Substitutions in a minibinder against Escherichia coli YdaV

Target, the uncharacterized protein YdaV: MKNIATGDVLERIRRLAPSHVTAPFKTVAEWREWQLSEGQKRCEEINRQNRQLRVEKILNRSGIQPLHRKCSFSNYQVQNEGQRYALSQAKSIADELMTGCTNFAFSGKPGTGKNHLAAAIGNRLLKDGQTVIVVTVADVMSALHASYDDGQSGEKFLRELCEVDLLVLDEIGIQRETKNEQVVLHQIVDRRTASMRSVGMLTNLNYEAMKTLLGERIMDRMTMNGGRWVNFNWESWRPNVVQPGIAK

Starting binder, 65 residues: SVMRTKRELSLNSRAFLEAKAAGDKRGTRRYYRRVARNAQKLEDAGELSDKILRMAFSIYPVYNQ

Predicted structure:
């Protein structure tokens, strides 16, 4: 008869532990592979944090405000059914962004909370070690048109817009869109789509006005991979109302 | 303290794995015993977290292979 309690403490603890706990390695060879994998994960986390710090320095040089770090899902005030639905959608979008890419558009008047939920999504991703830019179209164009202090700041800025994990373009449709603005927006959306990187858009326009402004091609790209249109329209919002191009 | 014992567990676990990898039989046995002592102290204190259990679960089969 074997007495497990009198011999090896580690054997006893291993046998009695919860079933959800498993050994990451069982040999020295597996330990070395596991150690390399953990080191690669740590290096990737550090690199992502350094990338976000670099992104924020580039934004600051252009006078662009950083993401509002205090916005979260838990401090979004829900006063009606529309806000409850929008919160649930924003949480679902954030969950999808943790494991893949998805696009989204938030449409509504100022003061409806669309910017709060976009920032909450961004902050959730930052906590995961991803990189995020939230910026108005006007600020993008101003930063690109301002020449550079160092001769390359515009090129660095455009590169970061295309390479961050999530880019949220705010205030689409607020200003008259020039031909040059449309070209820049198409270039950004095309490059991000090709590299499987997510795009968010915030606008006061309804779906049809947005489609007229941006064209069918950009709207099609925004719906790729289950992209969502979420209305922040408390006058017309009803639970269980299905809108064209939105999956429930 | 509990915090010191957790730190010692981490250090002794690494030293065990390095000794085993180097073929250092005396070091392997020494550090295995230290890990076992650290784990016992943490069990007595009710402080065996999942992270600690995962390491202990690896140290046992590596020692006894």
């Amino acid at each position: 008869m074997k007495n497990i309690a009198t011999g090896d403490v580690l054997e006893r603890i291993r046998r009695l532990a919860p079933s959800h706990v498993t050994a990451p390695f069982k040999t020295v060879a597996e330990w070395r592979e596991w150690q390399l994998s953990e080191g690669q994960k740590r290096c990737e986390e550090i690199n992502r944090q350094n990338r976000q710090l670099r992104v924020e320095k580039i934004l600051n040089r252009s006078g662009i405000q950083p993401l509002h770090r205090k916005c979260s899902f838990s401090n979004y005030q829900v006063q009606n059914e529309g806000q409850r639905y929008a919160l649930s959608q924003a949480k679902s979008i954030a969950d999808e962004l943790m494991t893949g890419c998805t696009n989204f558009a938030f449409s509504g008047k100022p003061g409806t909370g669309k910017n709060h939920l976009a920032a909450a999504i961004g902050n959730r991703l930052l906590k995961d070690g991803q990189t995020v830019i939230v910026v108005t179209v006007a600020d993008v164009m101003s930063a690109l048109h301002a020449s550079y202090d160092d001769g390359q700041s515009g090129e660095k800025f455009l590169r970061e817009l295309c390479e961050v994990d999530l880019l949220v373009l705010d205030e689409i449709g607020i200003q008259r869109e020039t031909k040059n603005e449309q070209v820049v927006l198409h270039q950004i959306v095309d490059r991000r789509t090709a590299s499987m990187r997510s795009v968010g858009m915030l606008t006061n326009l309804n779906y049809e006005a947005m489609k007229t402004l941006l064209g069918e091609r950009i709207m099609d790209r925004m719906t790729m991979n289950g992209g969502r249109w979420v209305n922040f329209n408390w006058e017309s919002w009803r639970p269980n109302v299905v809108q064209p191009g939105i999956a429930k | 303290s509990v915090m010191r014992t957790k730190r010692e567990l981490s250090l002794n676990s690494r030293a065990f794995l390095e000794a085993k990898a180097a073929g250092d039989k005396r070091g392997t046995r020494r550090y295995y015993r230290r890990v076992a002592r650290n784990a016992q102290k943490l069990e007595d204190a009710g402080e065996l977290s999942d992270k600690i259990l995962r390491m202990a679960f690896s140290i046992y089969p590596v020692y006894n292979q």

The site spanned two helical stretches of the target and the loop between them. Binder helix 2 lay against target Leu10, Arg12 and Ile13, helix 3 followed the target loop through Val21 and Phe25, and helix 1 reached target Val28 and Trp31. All structures and binding outcomes were computed, and none was tested experimentally. Each variant was made from the running best, initially the starting binder, and compared with it.

Ser10→Val + Ser13→Thr was expected to reduce affinity greatly. Neither helix 1 serine had made a steady target contact, and the variant could not be placed reliably, so the contacts offered no explanation.

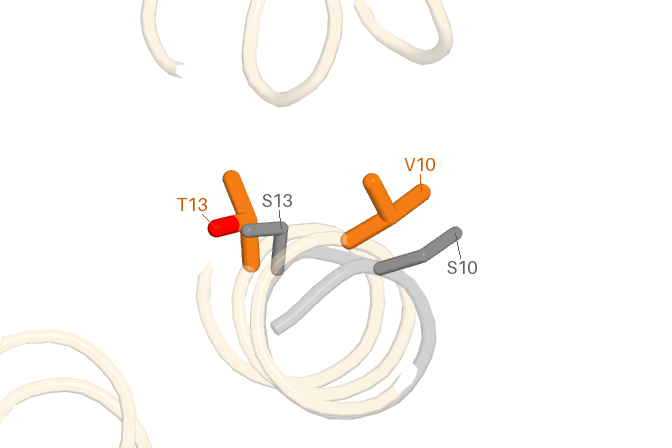
Ser10→Val + Ser13→Thr, with the old binder overlaid on the new pose, old side chains gray and new ones orange; target residues, blue elsewhere, were too distant to draw. Throughout, dashed lines are the polar contacts of just the one model drawn; some don't hold up in repeat predictions, and the text doesn't count them.

Gln40→Glu + Arg54→Ala + Ser58→Ala left expected affinity about the same and was not kept. Hydrogen bonds to target Arg12 and the target Phe25 backbone disappeared, but both alanines still packed against the loop. A new hydrogen bond from binder Ser10 to target Gln35 may have helped compensate.

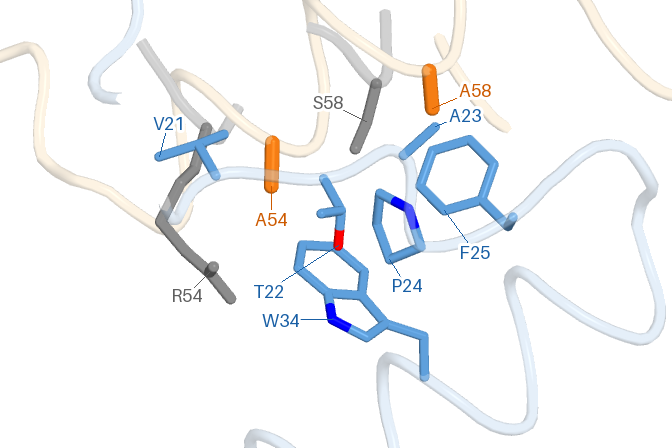
Arg54→Ala + Ser58→Ala beside target Ala23, Pro24 and Phe25.

With Lys20→Ile + Ser58→Trp + Tyr60→Asn, a large reduction in affinity was expected. The original residues had touched target Val28, Phe25 and the Leu10 region, respectively, and no dependable pose remained. Tryptophan may have been too bulky beside the loop, though it was not tested alone.

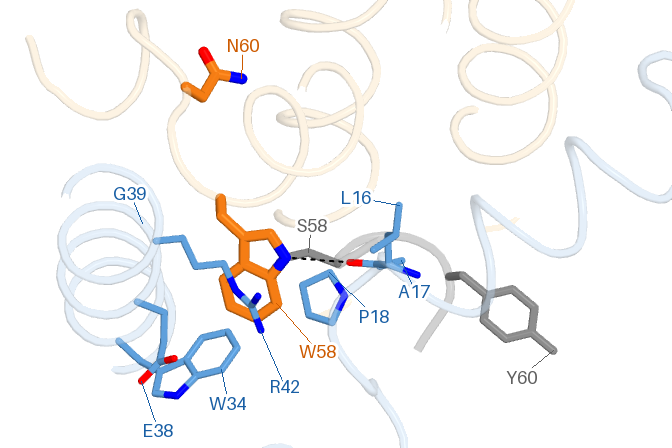
Ser58→Trp + Tyr60→Asn, with the old binder overlaid on the new pose, near target Pro18, Trp34 and Glu38.

Ala21→Tyr + Gln40→Tyr + Tyr60→Val was expected to reduce affinity. Binder Tyr21 gained a hydrogen bond to the backbone of target Lys26, but position 40 lost its bond to target Arg12, and the shorter Val60 no longer reached target Asp8.

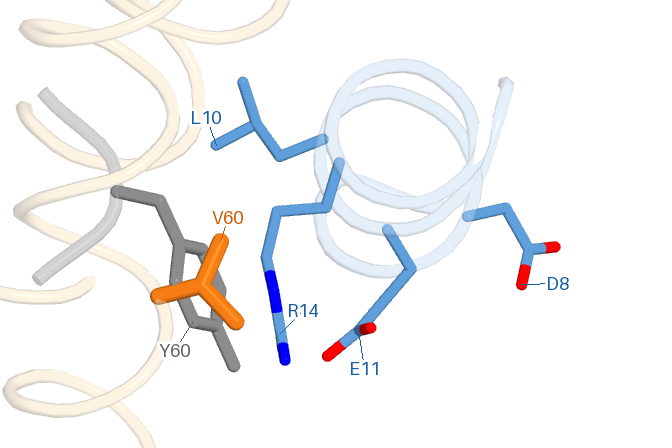
Tyr60→Val beside target Asp8, Leu10, Glu11 and Arg14.

Ala39→Gly + Ala56→Leu was expected to enhance affinity and became the running best. Binder Ala56 had only grazed target Leu10, whereas leucine packed against both Leu10 and Ile13, probably filling a hydrophobic gap. Binder Gly39 hardly touched the target, and its share of the gain was unclear.

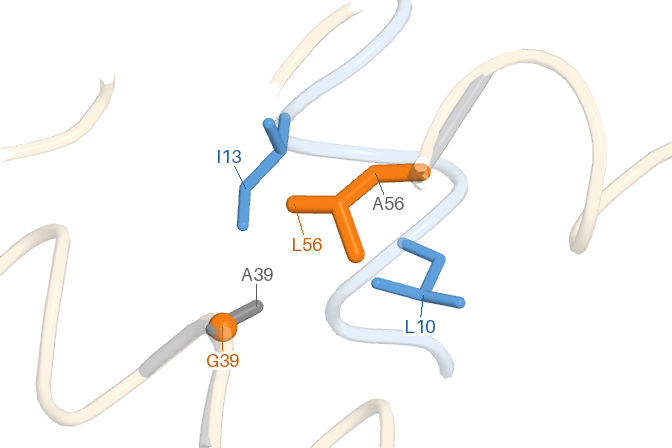
Ala39→Gly + Ala56→Leu beside target Leu10 and Ile13.

For Tyr32→Ile + Ser58→Ala + Val62→Ile, the expectation was reduced affinity. Removing two hydroxyls cost hydrogen bonds to target Asp8 and the target Phe25 backbone, while binder Ile62 retained only target Lys26. The pose also shifted, and binder Asp50 lost its hydrogen bond to target His20.

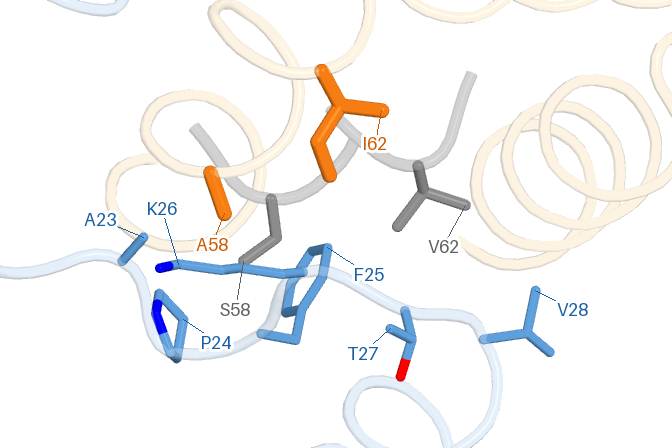
Ser58→Ala + Val62→Ile along the target stretch from Ala23 to Val28.

Lys20→Leu + Arg54→His + Phe57→His was expected to reduce affinity. Binder Leu20 kept the contact with target Val28, and His54 bonded to the backbone of target Thr22. However, the more polar His57 lost phenylalanine's contacts with target Ile13 and Ala17, suggesting that this position preferred a hydrophobic side chain.

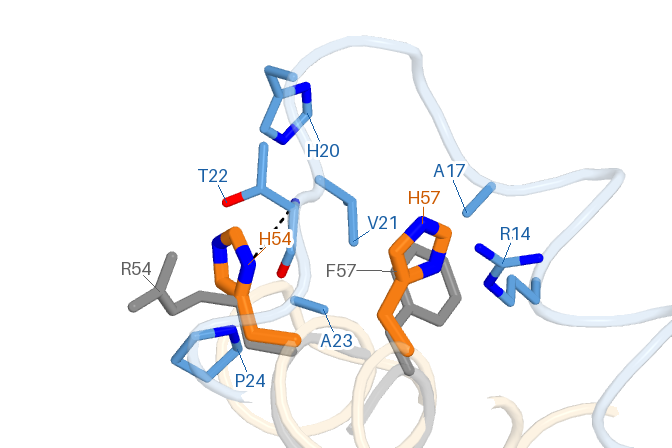
Arg54→His + Phe57→His near target Arg14, Ala17, Val21 and Thr22.

Thr5→Ile + Ser10→Val + Phe57→Ile brought an expected enhancement in affinity and was carried forward. Binder Val10 gained packing against target Trp31. Binder Ile57 stayed on the loop and made a backbone hydrogen bond to target Arg14, while binder Ile5 made no lasting contact. Valine's acceptance here suggested that Thr13, or the pairing, had caused the first variant's setback.

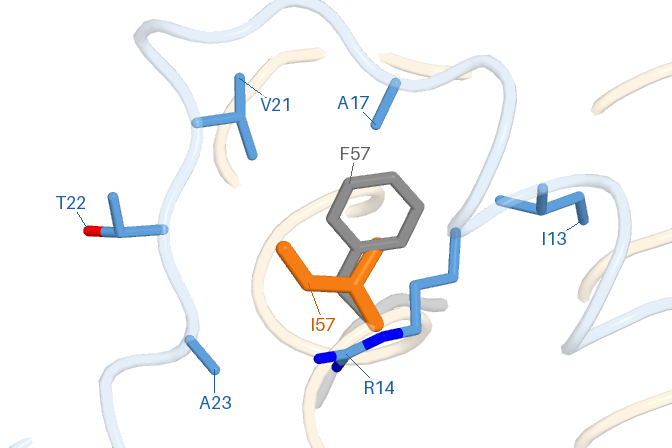
Phe57→Ile beside target Arg14, Val21, Thr22 and Ala23.

Gly39→Ala + Met55→Arg + Ile59→Val was expected to reduce affinity. Binder Met55 had rested on target Phe25 and Trp34, but arginine held neither, and the smaller Val59 also lost target Phe25. Poorer cover of these aromatic rings probably outweighed a new salt bridge from binder Glu18 to target Arg32.

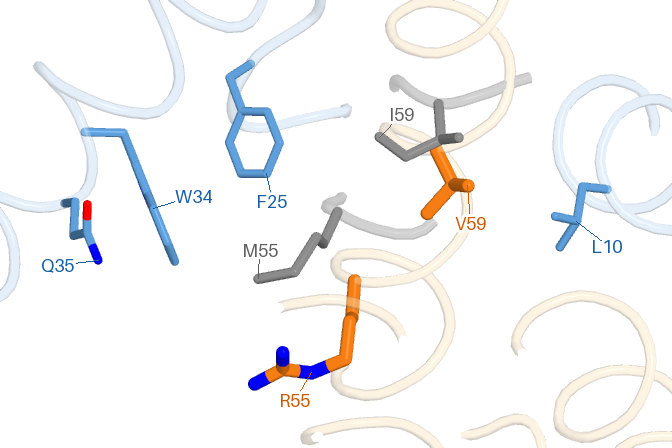
Met55→Arg + Ile59→Val near target Leu10, Phe25 and Trp34.

After Glu18→Ile + Lys51→Arg + Met55→Ile, expected affinity was essentially unchanged, and the running best stood. Binder Ile55 added target Trp31 to its aromatic partners, but binder Arg51 lost target Glu38 and approached the like-charged target Arg42, so the effects may have cancelled. Position 18 still only brushed target Val28.

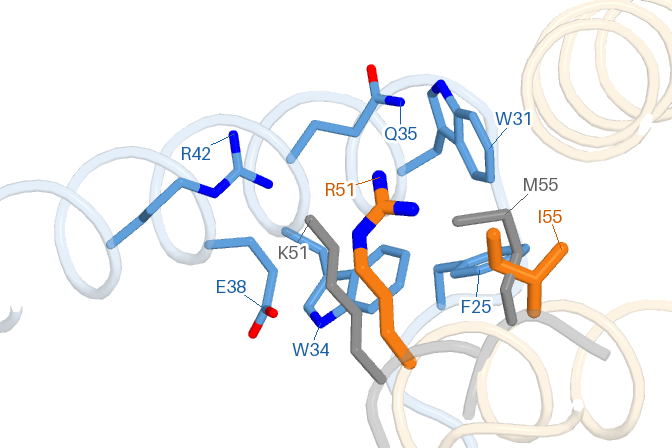
Lys51→Arg + Met55→Ile near target Trp31, Trp34, Glu38 and Arg42.

Arg14→Glu + Arg54→Met + Met55→Ile was expected to enhance affinity slightly and became the running best. The charge reversal at binder position 14 preserved packing on target Trp31 and added a salt bridge to target Arg32, which binder Glu18 also engaged. Binder Ile55 again touched target Phe25, Trp31 and Trp34, while Met54 kept target Pro24 and Trp34 but lost Val21.

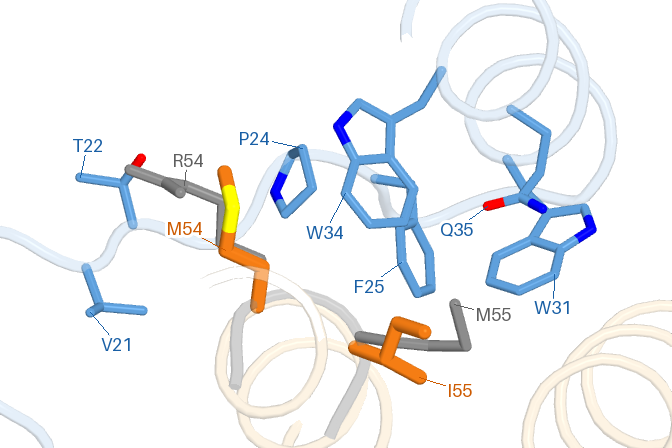
Arg54→Met + Met55→Ile beside target Pro24, Phe25, Trp31 and Trp34.

Asp50→Tyr + Met54→Arg was expected to reduce affinity sharply, and no credible bound arrangement emerged. Binder Asp50 had hydrogen-bonded to target His20 and packed against target Val21. Since earlier running bests had tolerated Arg54, the tyrosine was the likelier cause.

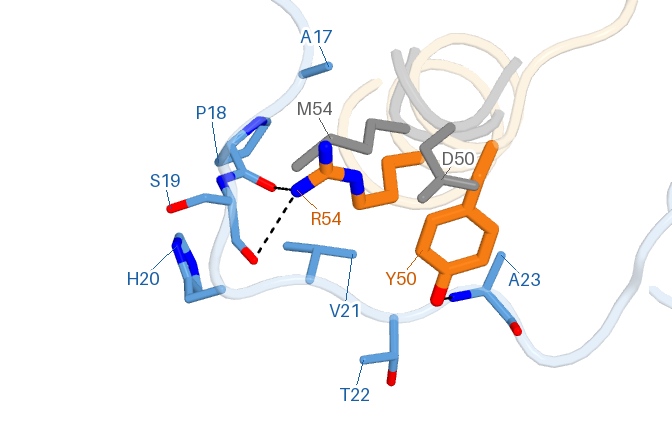
Asp50→Tyr + Met54→Arg, with the old binder overlaid on the new pose, near target His20 and Val21.

Ala36→Phe + Ile59→Trp gave a large expected reduction in affinity and left the pose uncertain. Both original residues had packed against target Leu10, with Ile59 also touching target Phe25. Two large rings may have overcrowded this region.

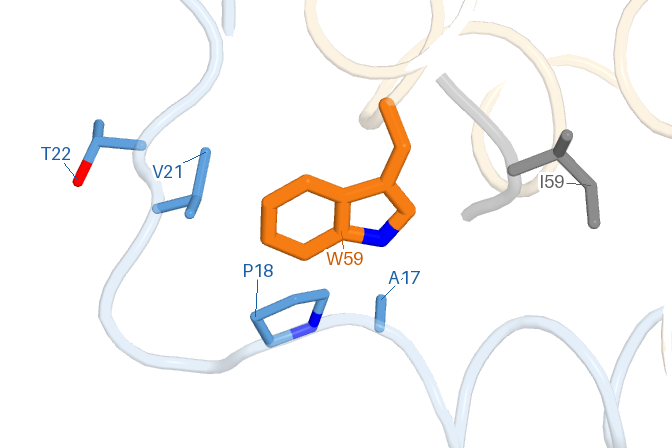
Ile59→Trp, with the old binder overlaid on the new pose, near target Ala17, Pro18, Val21 and Thr22.

With Glu14→Leu + Lys51→Asn + Ile55→Phe, reduced affinity was expected. Leucine could not keep the salt bridge to target Arg32, the shorter asparagine lost target Trp34 and Glu38, and phenylalanine lost target Trp31. Helix 1 also gave up much of its packing on that tryptophan, so no single loss could be blamed.

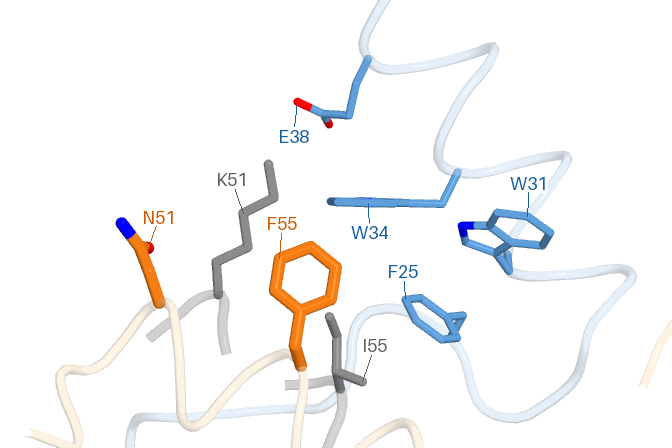
Lys51→Asn + Ile55→Phe near target Phe25, Trp31, Trp34 and Glu38.

Ser58→Val + Pro61→Asp was expected to reduce affinity. Binder Val58 added contact with target Ala23, and Asp61 formed a salt bridge with target Arg14, so local contacts did not explain the result. Farther away, binder Lys51 and Met54 both lost target Trp34, which may have mattered more.

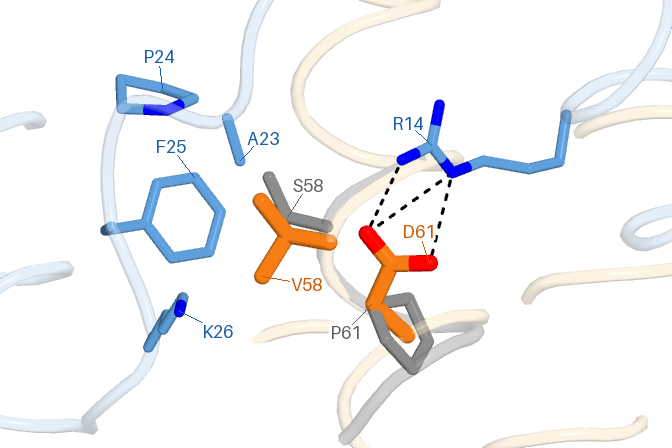
Ser58→Val + Pro61→Asp beside target Arg14, Ala23 and Phe25.

Tyr60→Asn + Tyr63→Gln made little difference to expected affinity and was not kept. Binder Asn60 lost target Leu10 and Glu11, perhaps offset by new hydrogen bonds to target Arg14 from binder Tyr32 and the Ile59 backbone. Position 63 had no steady contact in either form.

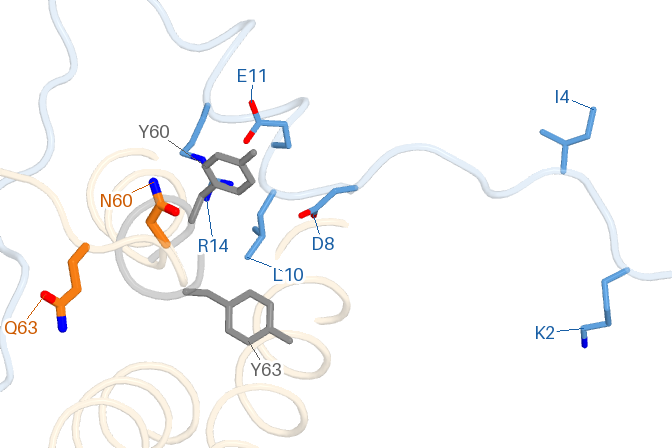
Tyr60→Asn + Tyr63→Gln with target Leu10, Glu11 and Arg14.

Ala21→Asn + Val35→Trp + Ala36→Tyr was expected to reduce affinity. Binder Asn21 reached target Val28, both new rings touched target Leu10, and Tyr36 bonded to target Asp8. Yet binder Tyr32 and Ile59 lost target Leu10, and Gln40 lost its bond to target Arg12, suggesting that the added bulk displaced useful contacts.

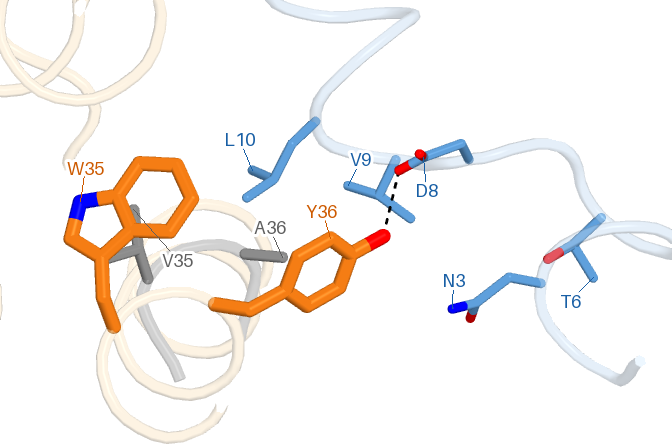
Val35→Trp + Ala36→Tyr near target Asp8, Val9 and Leu10.

The best design overall carried Thr5→Ile + Ser10→Val + Arg14→Glu + Ala39→Gly + Arg54→Met + Met55→Ile + Ala56→Leu + Phe57→Ile. Together these were expected to enhance affinity greatly over the start, with moderate confidence in the modelled interface.

Final sequence: SVMRIKRELVLNSEAFLEAKAAGDKRGTRRYYRRVARNGQKLEDAGELSDKILMILISIYPVYNQ

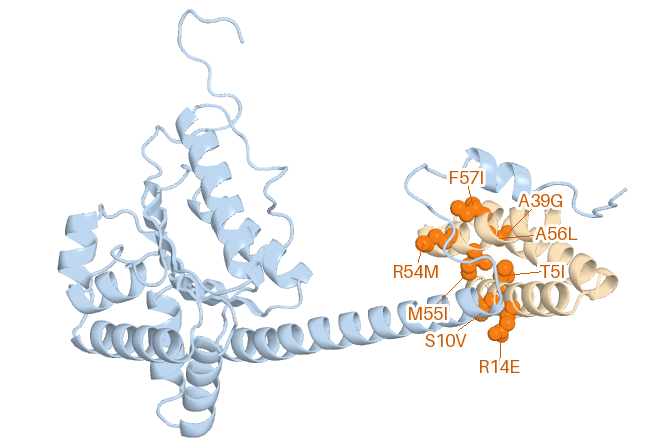
The final complex, with the target pale blue, the binder pale orange and side chains differing from the start as orange spheres.

Overall, the predictions favored medium-sized hydrophobic side chains along binder helix 3: Ile55 against target Phe25, Trp31 and Trp34, Leu56 against target Leu10 and Ile13, Ile57 on the target loop, and Ile59 between target Leu10 and Phe25. On helix 1, they favored Val10 and Leu17 covering target Trp31, with glutamates at 14 and 18 facing target Arg32. The best design also retained polar links from binder Asp50 to target His20 and from binder Gln40 and Glu43 to target Arg12, along with Lys51 against target Trp34 and Glu38.

The predictions disfavored variants with large rings at binder positions 35, 36, 50, 58 or 59, arginine or phenylalanine at 55, or histidine at 57. Because substitutions always came in groups, these preferences at individual positions remained inferences.